Q: The target is a bacterial lipocalin-like domain-containing protein, with this sequence: MNRLLFILCFALLITSCSGEDNNDASIVGRWKLTAWEVADGFDMNNDGIVNTNILNEIECISNETLIFETEGVVSSNKTFNPDIDIALQEGTTDKYVFKVRCDEEGVIGFATTYSLKNTDTVIFNDNESAIVGNQLFRLIKESIKIYNKDFTEVVATKDLTLVYTKQ

The starting minibinder is: GEEPEVEADAEVEIDELRNIVYFIFPLPKELLDEPEFRVTLNYEGQEIILILSGLSVEILDDDDPDEPLVRAKILADYVKIN

This is the structural model for those sequences.
């Protein structure tokens, strides 16, 4: 009697797990960095085309992923850490000079705790990220610094949106 | 496998012009050969967890060859320093 009930419960559980894994409500899993969005964009490679996703404007390759675990830990296996210098071109208000140095070799990542504020908002490092479908949007205010030509002061800033896509 | 782990007291230097945080801490020499390890850094009562490789740290001082002083850097966007 009880063994037949256990067999039936196991069969139901197996079927449920197989059918329900496509539900996009779960944050758990791997999310790849697919964009660095900056409003109005830049033409960093001087091809005459302005791009709001500045990953398309630099030669550096990102392999960053965020990994969310069921126990409330989020980690990045390898943060994208290019060194990007942006200065206002002398005598202009809207033209820039760029210098980009890509990541050094090796792994530089982090781990911390996360919490959910509904099904569409995750919080880690005191920052809210929005979840829309298979994308996670992490806004970092004033992350993009624009300098004077001598690199002695910041003369403007722009917000950076990191976009991660679930794998 | 299990990821190697270590704890250390760290000094922190912030380059606000370049948006970089530097962590300076002693590291057991065995981890310099590891492709990936976790370090829990204690800075003024705050814990910061980094995932590093031997290639991602710079040796500043090897007067103690078993535990050289190293420096790691990360964009400030990825860590919170109180």
């Amino acid at each position: 009697m009880n063994r037949l009930l256990f067999i039936l419960c196991f069969a139901l559980l197996i079927t449920s797990c197989s059918g329900e894994d496509n539900n996009d409500a779960s944050i758990v899993g791997r999310w790849k960095l697919t964009a660095w969005e900056v409003a109005d964009g830049f033409d960093m490679n001087n091809d005459g085309i302005v791009n709001t996703n500045i990953l398309n404007e630099i030669e550096c390759i990102s392999n960053e992923t965020l990994i969310f675990e069921t126990e409330g830990v989020v980690s990045s296996n390898k943060t994208f850490n290019p060194d990007i210098d942006i200065a206002l071109q002398e005598g202009t208000t809207d033209k820039y000079v760029f210098k980009v140095r890509c990541d050094e070799e090796g792994v530089i990542g982090f781990a911390t705790t996360y919490s959910l504020k509904n099904t569409d908002t995750v919080i880690f490092n005191d920052n809210e990220s929005a979840i829309v479908g298979n994308q996670l949007f992490r806004l970092i205010k004033e992350s993009i610094k624009i300098y004077n030509k001598d690199f002695t002061e910041v003369v403007a800033t722009k917000d950076l949106t990191l976009v991660y896509t679930k794998q | 496998g299990e990821e190697p782990e270590v704890e250390a007291d760290a000094e922190v230097e912030i380059d606000e012009l370049r948006n970089i945080v530097y962590f300076i801490f002693p590291l057991p020499k065995e981890l310099l050969d590891e492709p990936e390890f976790r370090v829990t850094l204690n800075y003024e009562g705050q814990e910061i967890i980094l995932i590093l490789s031997g290639l991602s740290v710079e040796i500043l001082d090897d007067d103690d060859p078993d535990e050289p002083l190293v420096r790691a850097k990360i964009l400030a966007d990825y860590v919170k320093i109180n």

A: Every structure and binding effect here is a computed prediction rather than a measurement.

Q: Would the binder edit I49→K be predicted to mature affinity?

A: No, it erodes predicted affinity sharply. Binder I49, on a strand, hydrogen-bonds backbone to backbone with target A111 and rests against it. Lysine keeps the bond but loses the packing, which suggests a charged chain suits this small nonpolar spot poorly.

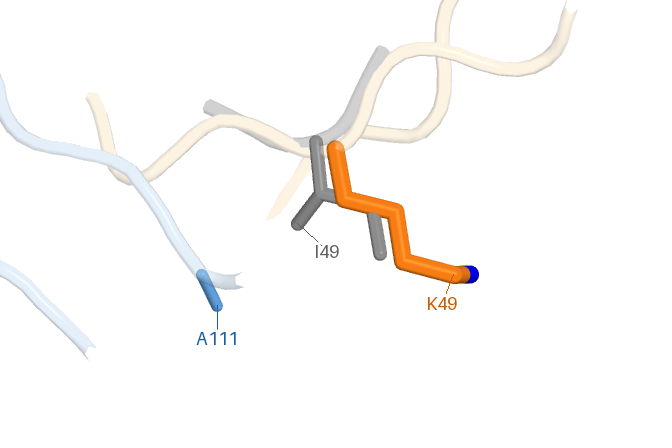
Binder edit I49→K beside target A111, with the old side chain gray, the new one orange and target residues blue. The close-ups each come from a single predicted structure, whose polar contacts are dashed; a bond that most other predictions lack is treated as absent in the text.

Q: Is the R18→Q/L75→F candidate expected to bind less or more avidly than the working design?

A: About equally avidly, so it is set aside. Glutamine gives up the salt bridge to target D85 but also escapes the like charge of target R101. Phenylalanine still lies against target N81, without leucine's backbone bond there or its contact with target W36. Losses and gains may cancel.

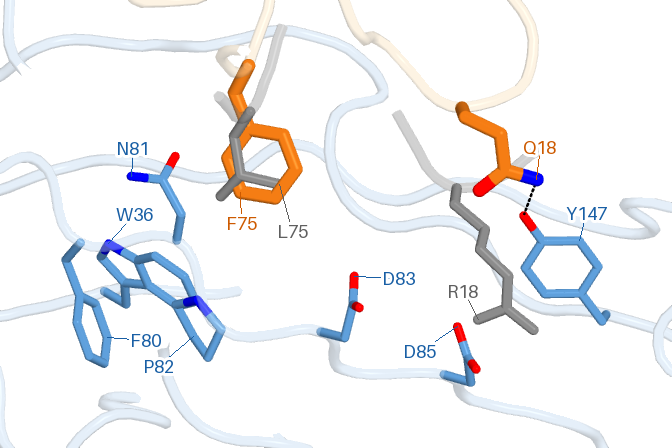
Binder edits R18→Q/L75→F, with target W36, N81, D85 and Y147.

Q: What is the net predicted effect of N19→D?

A: A net gain in binding. Binder N19 only grazes target S143, whereas aspartate settles against target K145 and forms a salt bridge, probably the source of the gain. Binder L17 also picks up target T152. This candidate becomes the working design.

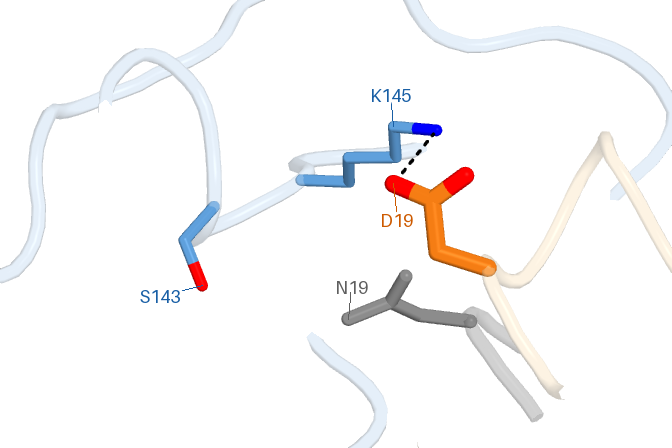
Binder edit N19→D, with target S143 and K145.

Q: Does D77→K count as affinity-maturing?

A: No, predicted affinity stays flat, and the edit is not kept. Like aspartate, lysine in this binder loop hydrogen-bonds to target R138 through its backbone, bonds to target S143 and touches target I140. It also reaches target L160. Reversing the charge seems to matter little while those contacts survive.

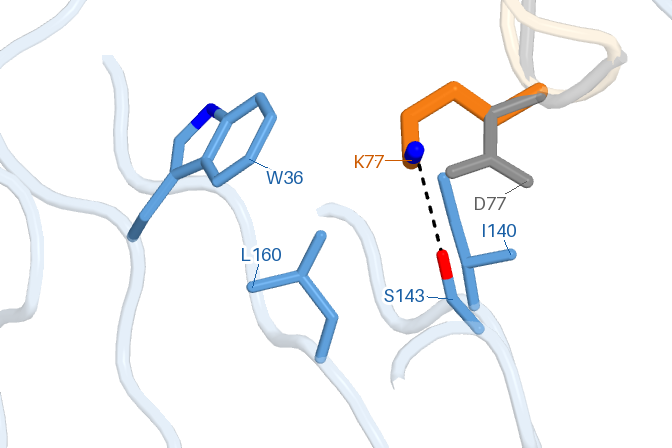
Binder edit D77→K, with target I140, S143 and L160.

Q: Should L50→Y/K80→L bind less or more avidly?

A: Far less avidly, in the prediction. Binder L50 hardly meets the target, while tyrosine presses on target V107. Leucine at binder position 80 gives up the salt bridge to target D126 and the packing on N125. The binder shifts, and its K73 loses a salt bridge to target D83. Either edit could be responsible.

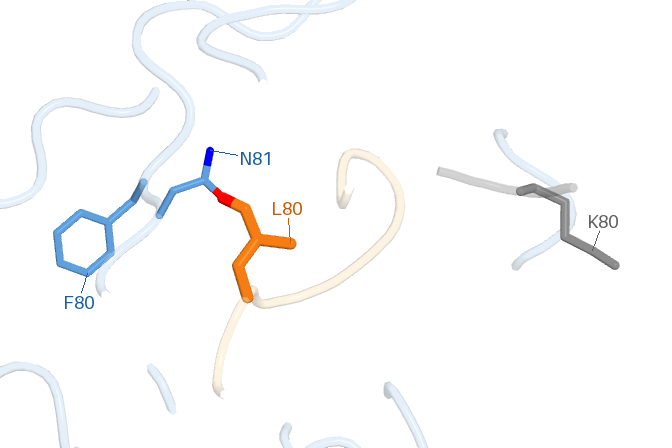
Binder edit K80→L near target F80 and N81, with the old binder laid onto the new pose.

Q: What does K73→A do to computed binding overall?

A: It brings a large net loss. Binder K73 forms a salt bridge with target D83, while alanine merely brushes target V107. The backbone bond from binder L75 to target N81 goes too, so the lysine plausibly helps hold this strand in place.

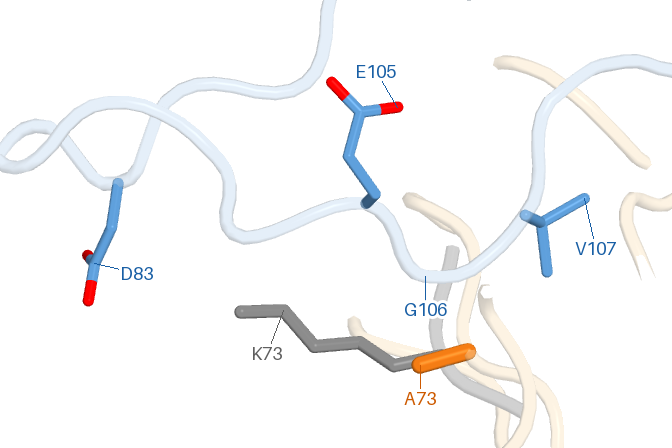
Binder edit K73→A, with target D83 and V107.

Q: Would L50→Y alone mature affinity?

A: No, modelled affinity falls steeply even with binder K80 retained. Tyrosine adds packing on target V107 and F110, but binder L75 loses its bond to target N81, and binder Y78 and K80 let go of target N125. The bulky ring apparently makes local contact at the expense of the fit elsewhere.

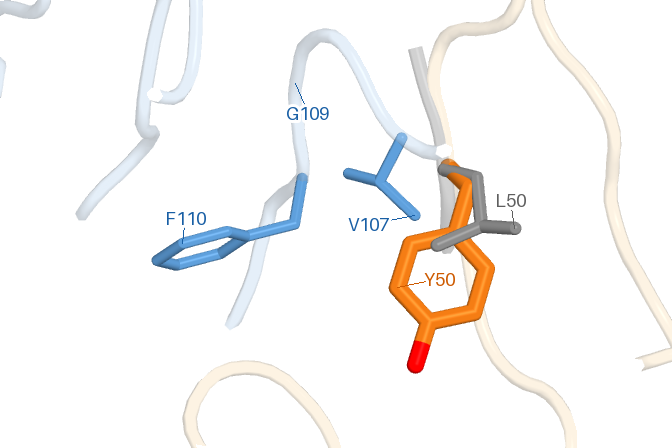
Binder edit L50→Y, with target V107, G109 and F110.

Q: Is I49→L/D77→E predicted to bind less or more avidly?

A: Less avidly. Leucine preserves both the backbone bond and the packing with target A111. Glutamate retains target R138 and I140 but drops the hydrogen bond to S143. That lost bond may matter, as may leucine's weaker preference for strands, but the two edits are not separated.

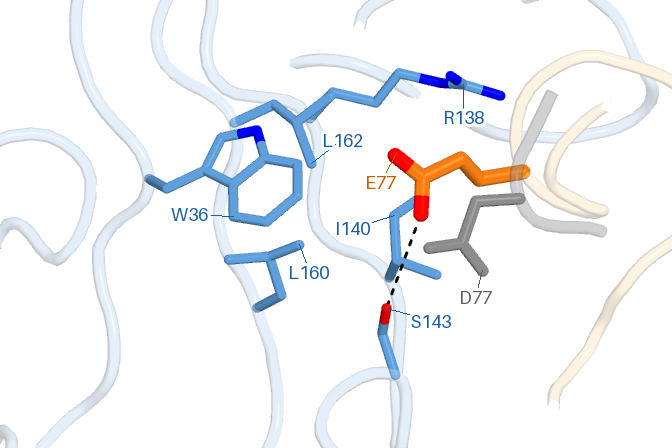
Binder edit D77→E, with target R138, I140 and S143.

Q: What is the expected net effect of L17→K?

A: A large loss, with no reliable placement of the binder. Binder L17 hydrogen-bonds through its backbone to target Y147 and nestles against Y147, T152 and E153. Lysine's contacts cannot be read, but a flexible charged chain is presumably a poor substitute for leucine against the aromatic ring.

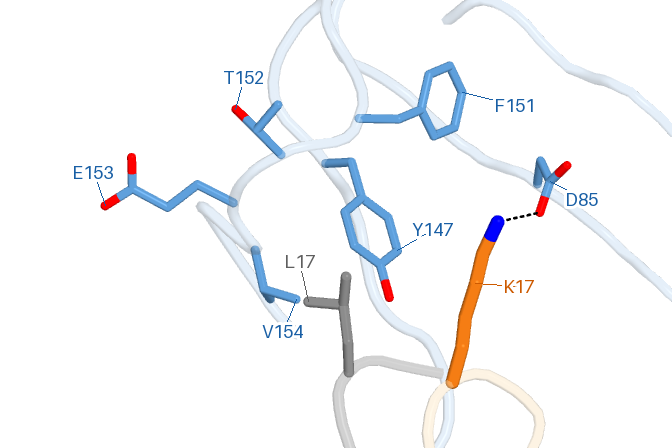
Binder edit L17→K, with target Y147, T152 and E153.

Q: Would R18→I/S53→W be an affinity-maturing change?

A: No, predicted affinity erodes severely, and the binding position is again uncertain. Isoleucine cannot reproduce binder R18's salt bridge to target D85. Binder S53 has no stable contact in the working design, though tryptophan might crowd its loop. Blame cannot be assigned to either edit.

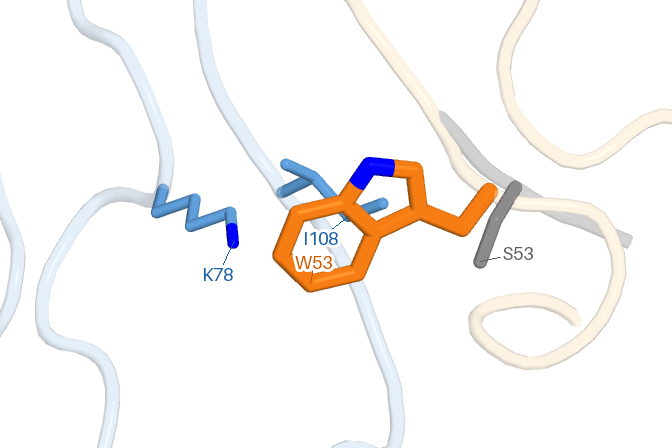
Binder edit S53→W near target K78 and I108, with the candidate laid onto the earlier design's pose.

Q: Does I74→N bind less or more avidly in the model?

A: Less avidly. Binder I74 only skims target N81 here, and asparagine makes no lasting contact. Yet binder L75, D77 and Y78 lose hydrogen bonds to target N81, S143 and F80, respectively. A hydrophobic side chain at 74 may therefore help position the stretch that follows.

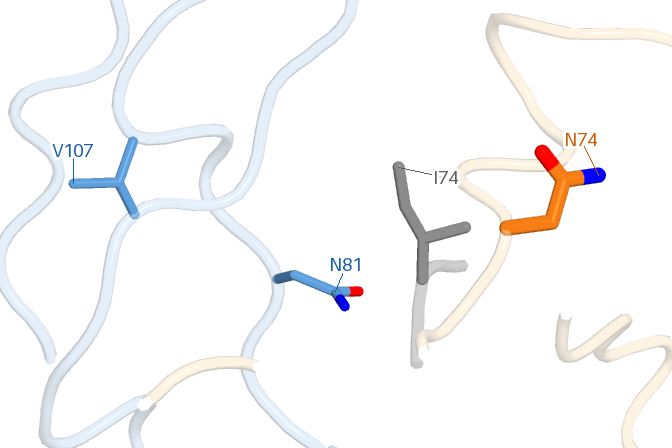
Binder edit I74→N, with target N81 and V107.

Q: How does V57→S/A72→N change predicted binding on balance?

A: It gives a large net loss. Neither original binder residue holds on to the target; serine does not either, and asparagine just grazes target V107. Binder E36 and I51 even gain contact with target I108. The contacts do not explain this result, though the polar replacements might disturb the binder's own packing.

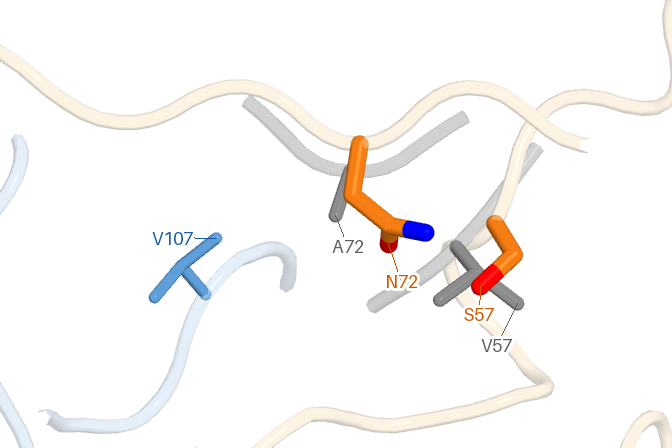
Binder edits V57→S/A72→N, with target V107.

Q: Is I49→V/D77→K predicted to mature affinity?

A: Yes, it matures affinity, and both edits join N19→D in the working design. Valine keeps the backbone bond and packing with target A111, and lysine again adds target L160. Since D77→K alone is neutral, the gain points to valine, by itself or in partnership with lysine. Its contacts match isoleucine's, so a better fit for this smaller, strand-favoring residue is only an inference.

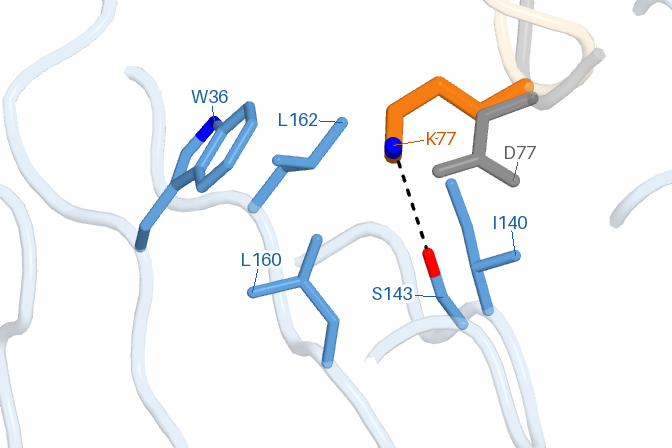
Binder edit D77→K, with target I140, S143 and L160.

Q: Is R38→V/I74→S expected to bind less or more avidly than this new working design?

A: Less avidly. Valine loses binder R38's faint touch on target A111. Binder I74 now rests on target I108, and serine trades that for V107, while binder L75 loses its bond to target N81. This echoes the asparagine candidate, although R38→V may contribute.

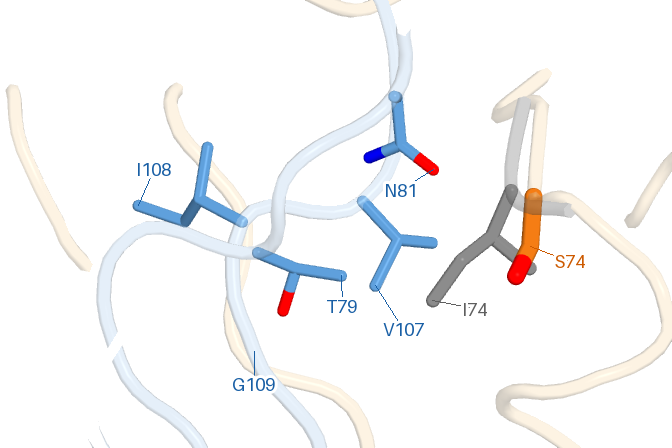
Binder edit I74→S, with target N81, V107 and I108.

Q: What is the net computed effect of I51→E?

A: A large net loss. Glutamate keeps isoleucine's backbone bond to target G109 and its contacts with target N77, G109 and F110. Farther off, binder E16 and L55 lose target K145 and E105. The likely cost is burying a negative charge beside a phenylalanine ring: the same neighbors need not mean suitable chemistry.

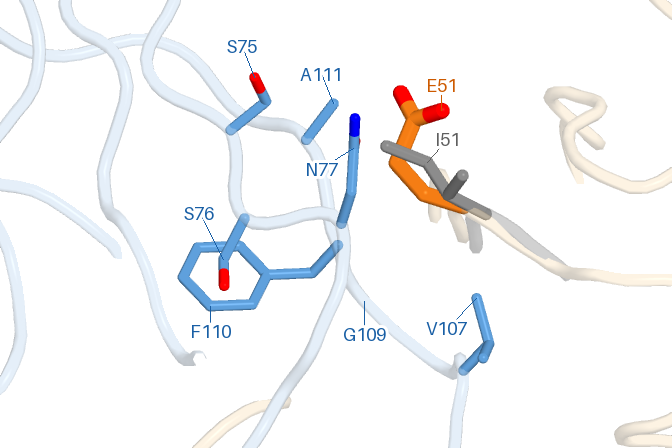
Binder edit I51→E, with target N77, G109 and F110.

Q: Would L17→I mature affinity?

A: No, it erodes predicted affinity heavily. Isoleucine keeps the backbone bond and packing with target Y147 but misses T152 and E153, and binder E16 loses its bond to target K145. Together with the lysine candidate, this suggests the site needs leucine's shape as well as its hydrophobicity.

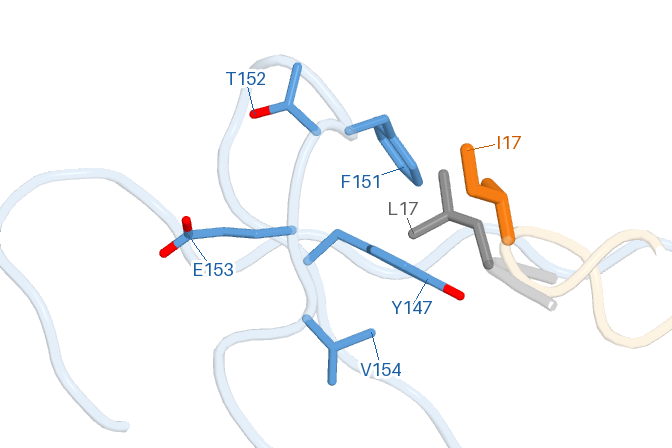
Binder edit L17→I, with target Y147, T152 and E153.

Q: Should I74→L bind less or more avidly?

A: About equally avidly by prediction, so isoleucine stays. Leucine lies against target I108 just as isoleucine does. Both candidates with a polar residue here fare worse, so this position seems to want hydrophobic bulk while tolerating different branching.

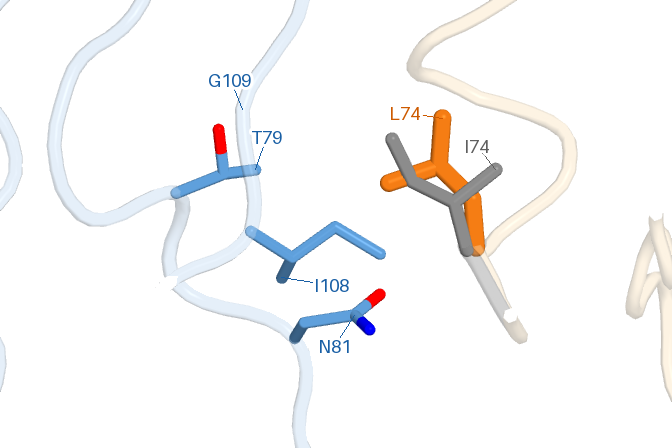
Binder edit I74→L, with target N81 and I108.

Q: What is the net effect on predicted binding of D19→F?

A: A large loss, with no trustworthy bound arrangement. Phenylalanine cannot replace binder D19's salt bridge to target K145. The starting asparagine also lacks that bridge yet has a defined pose, so the ring's bulk or hydrophobicity probably does additional harm.

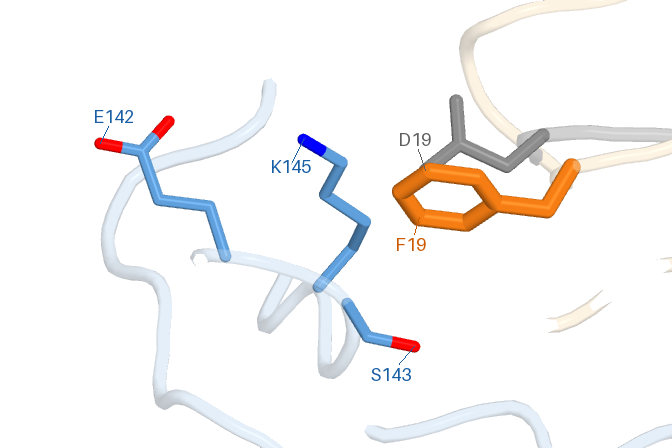
Binder edit D19→F, with target E142, S143 and K145.

Q: Which design comes out best overall?

A: The one carrying N19→D/I49→V/D77→K, which has a confidently modelled interface and is predicted to bind better than the start: GEEPEVEADAEVEIDELRDIVYFIFPLPKELLDEPEFRVTLNYEGQEIVLILSGLSVEILDDDDPDEPLVRAKILAKYVKIN

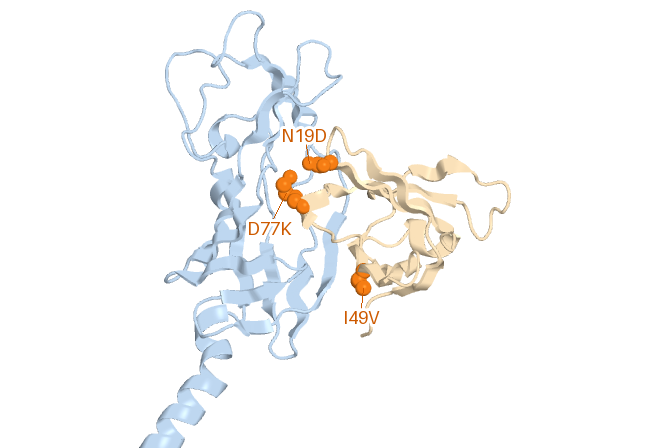
The final complex, with the target pale blue, the binder pale orange and side chains that differ from the start as orange spheres.

Q: What does this target want from a binder?

A: The predictions favor a binder strand and adjoining loop that pair backbone to backbone with target A111, G109 and V107, through binder positions 49, 51 and 53. They prefer a compact hydrophobic residue such as valine at 49 and isoleucine at 51, with hydrophobic residues at 52 and 74 against target I108.

In another patch, they favor leucine at binder 17 against target Y147, T152 and E153, and aspartate at 19 facing target K145. Binder K73 pairing with target D83 looks important, whereas R18's bridge to target D85 appears more dispensable. The backbone bond from binder L75 to target N81 disappears in several weaker candidates, though also in a neutral one.

Binder 77 accepts aspartate or lysine, both bonding to target S143. Binder Y78 spans target E64, T79, F80 and F110, and binder K80 pairs with target D126, though neither is tested alone.

The predictions disfavor lysine at binder 17 or 49, glutamate at 51, aromatic rings at 19 or 50, polar residues at 74, alanine at 73 and even isoleucine at 17.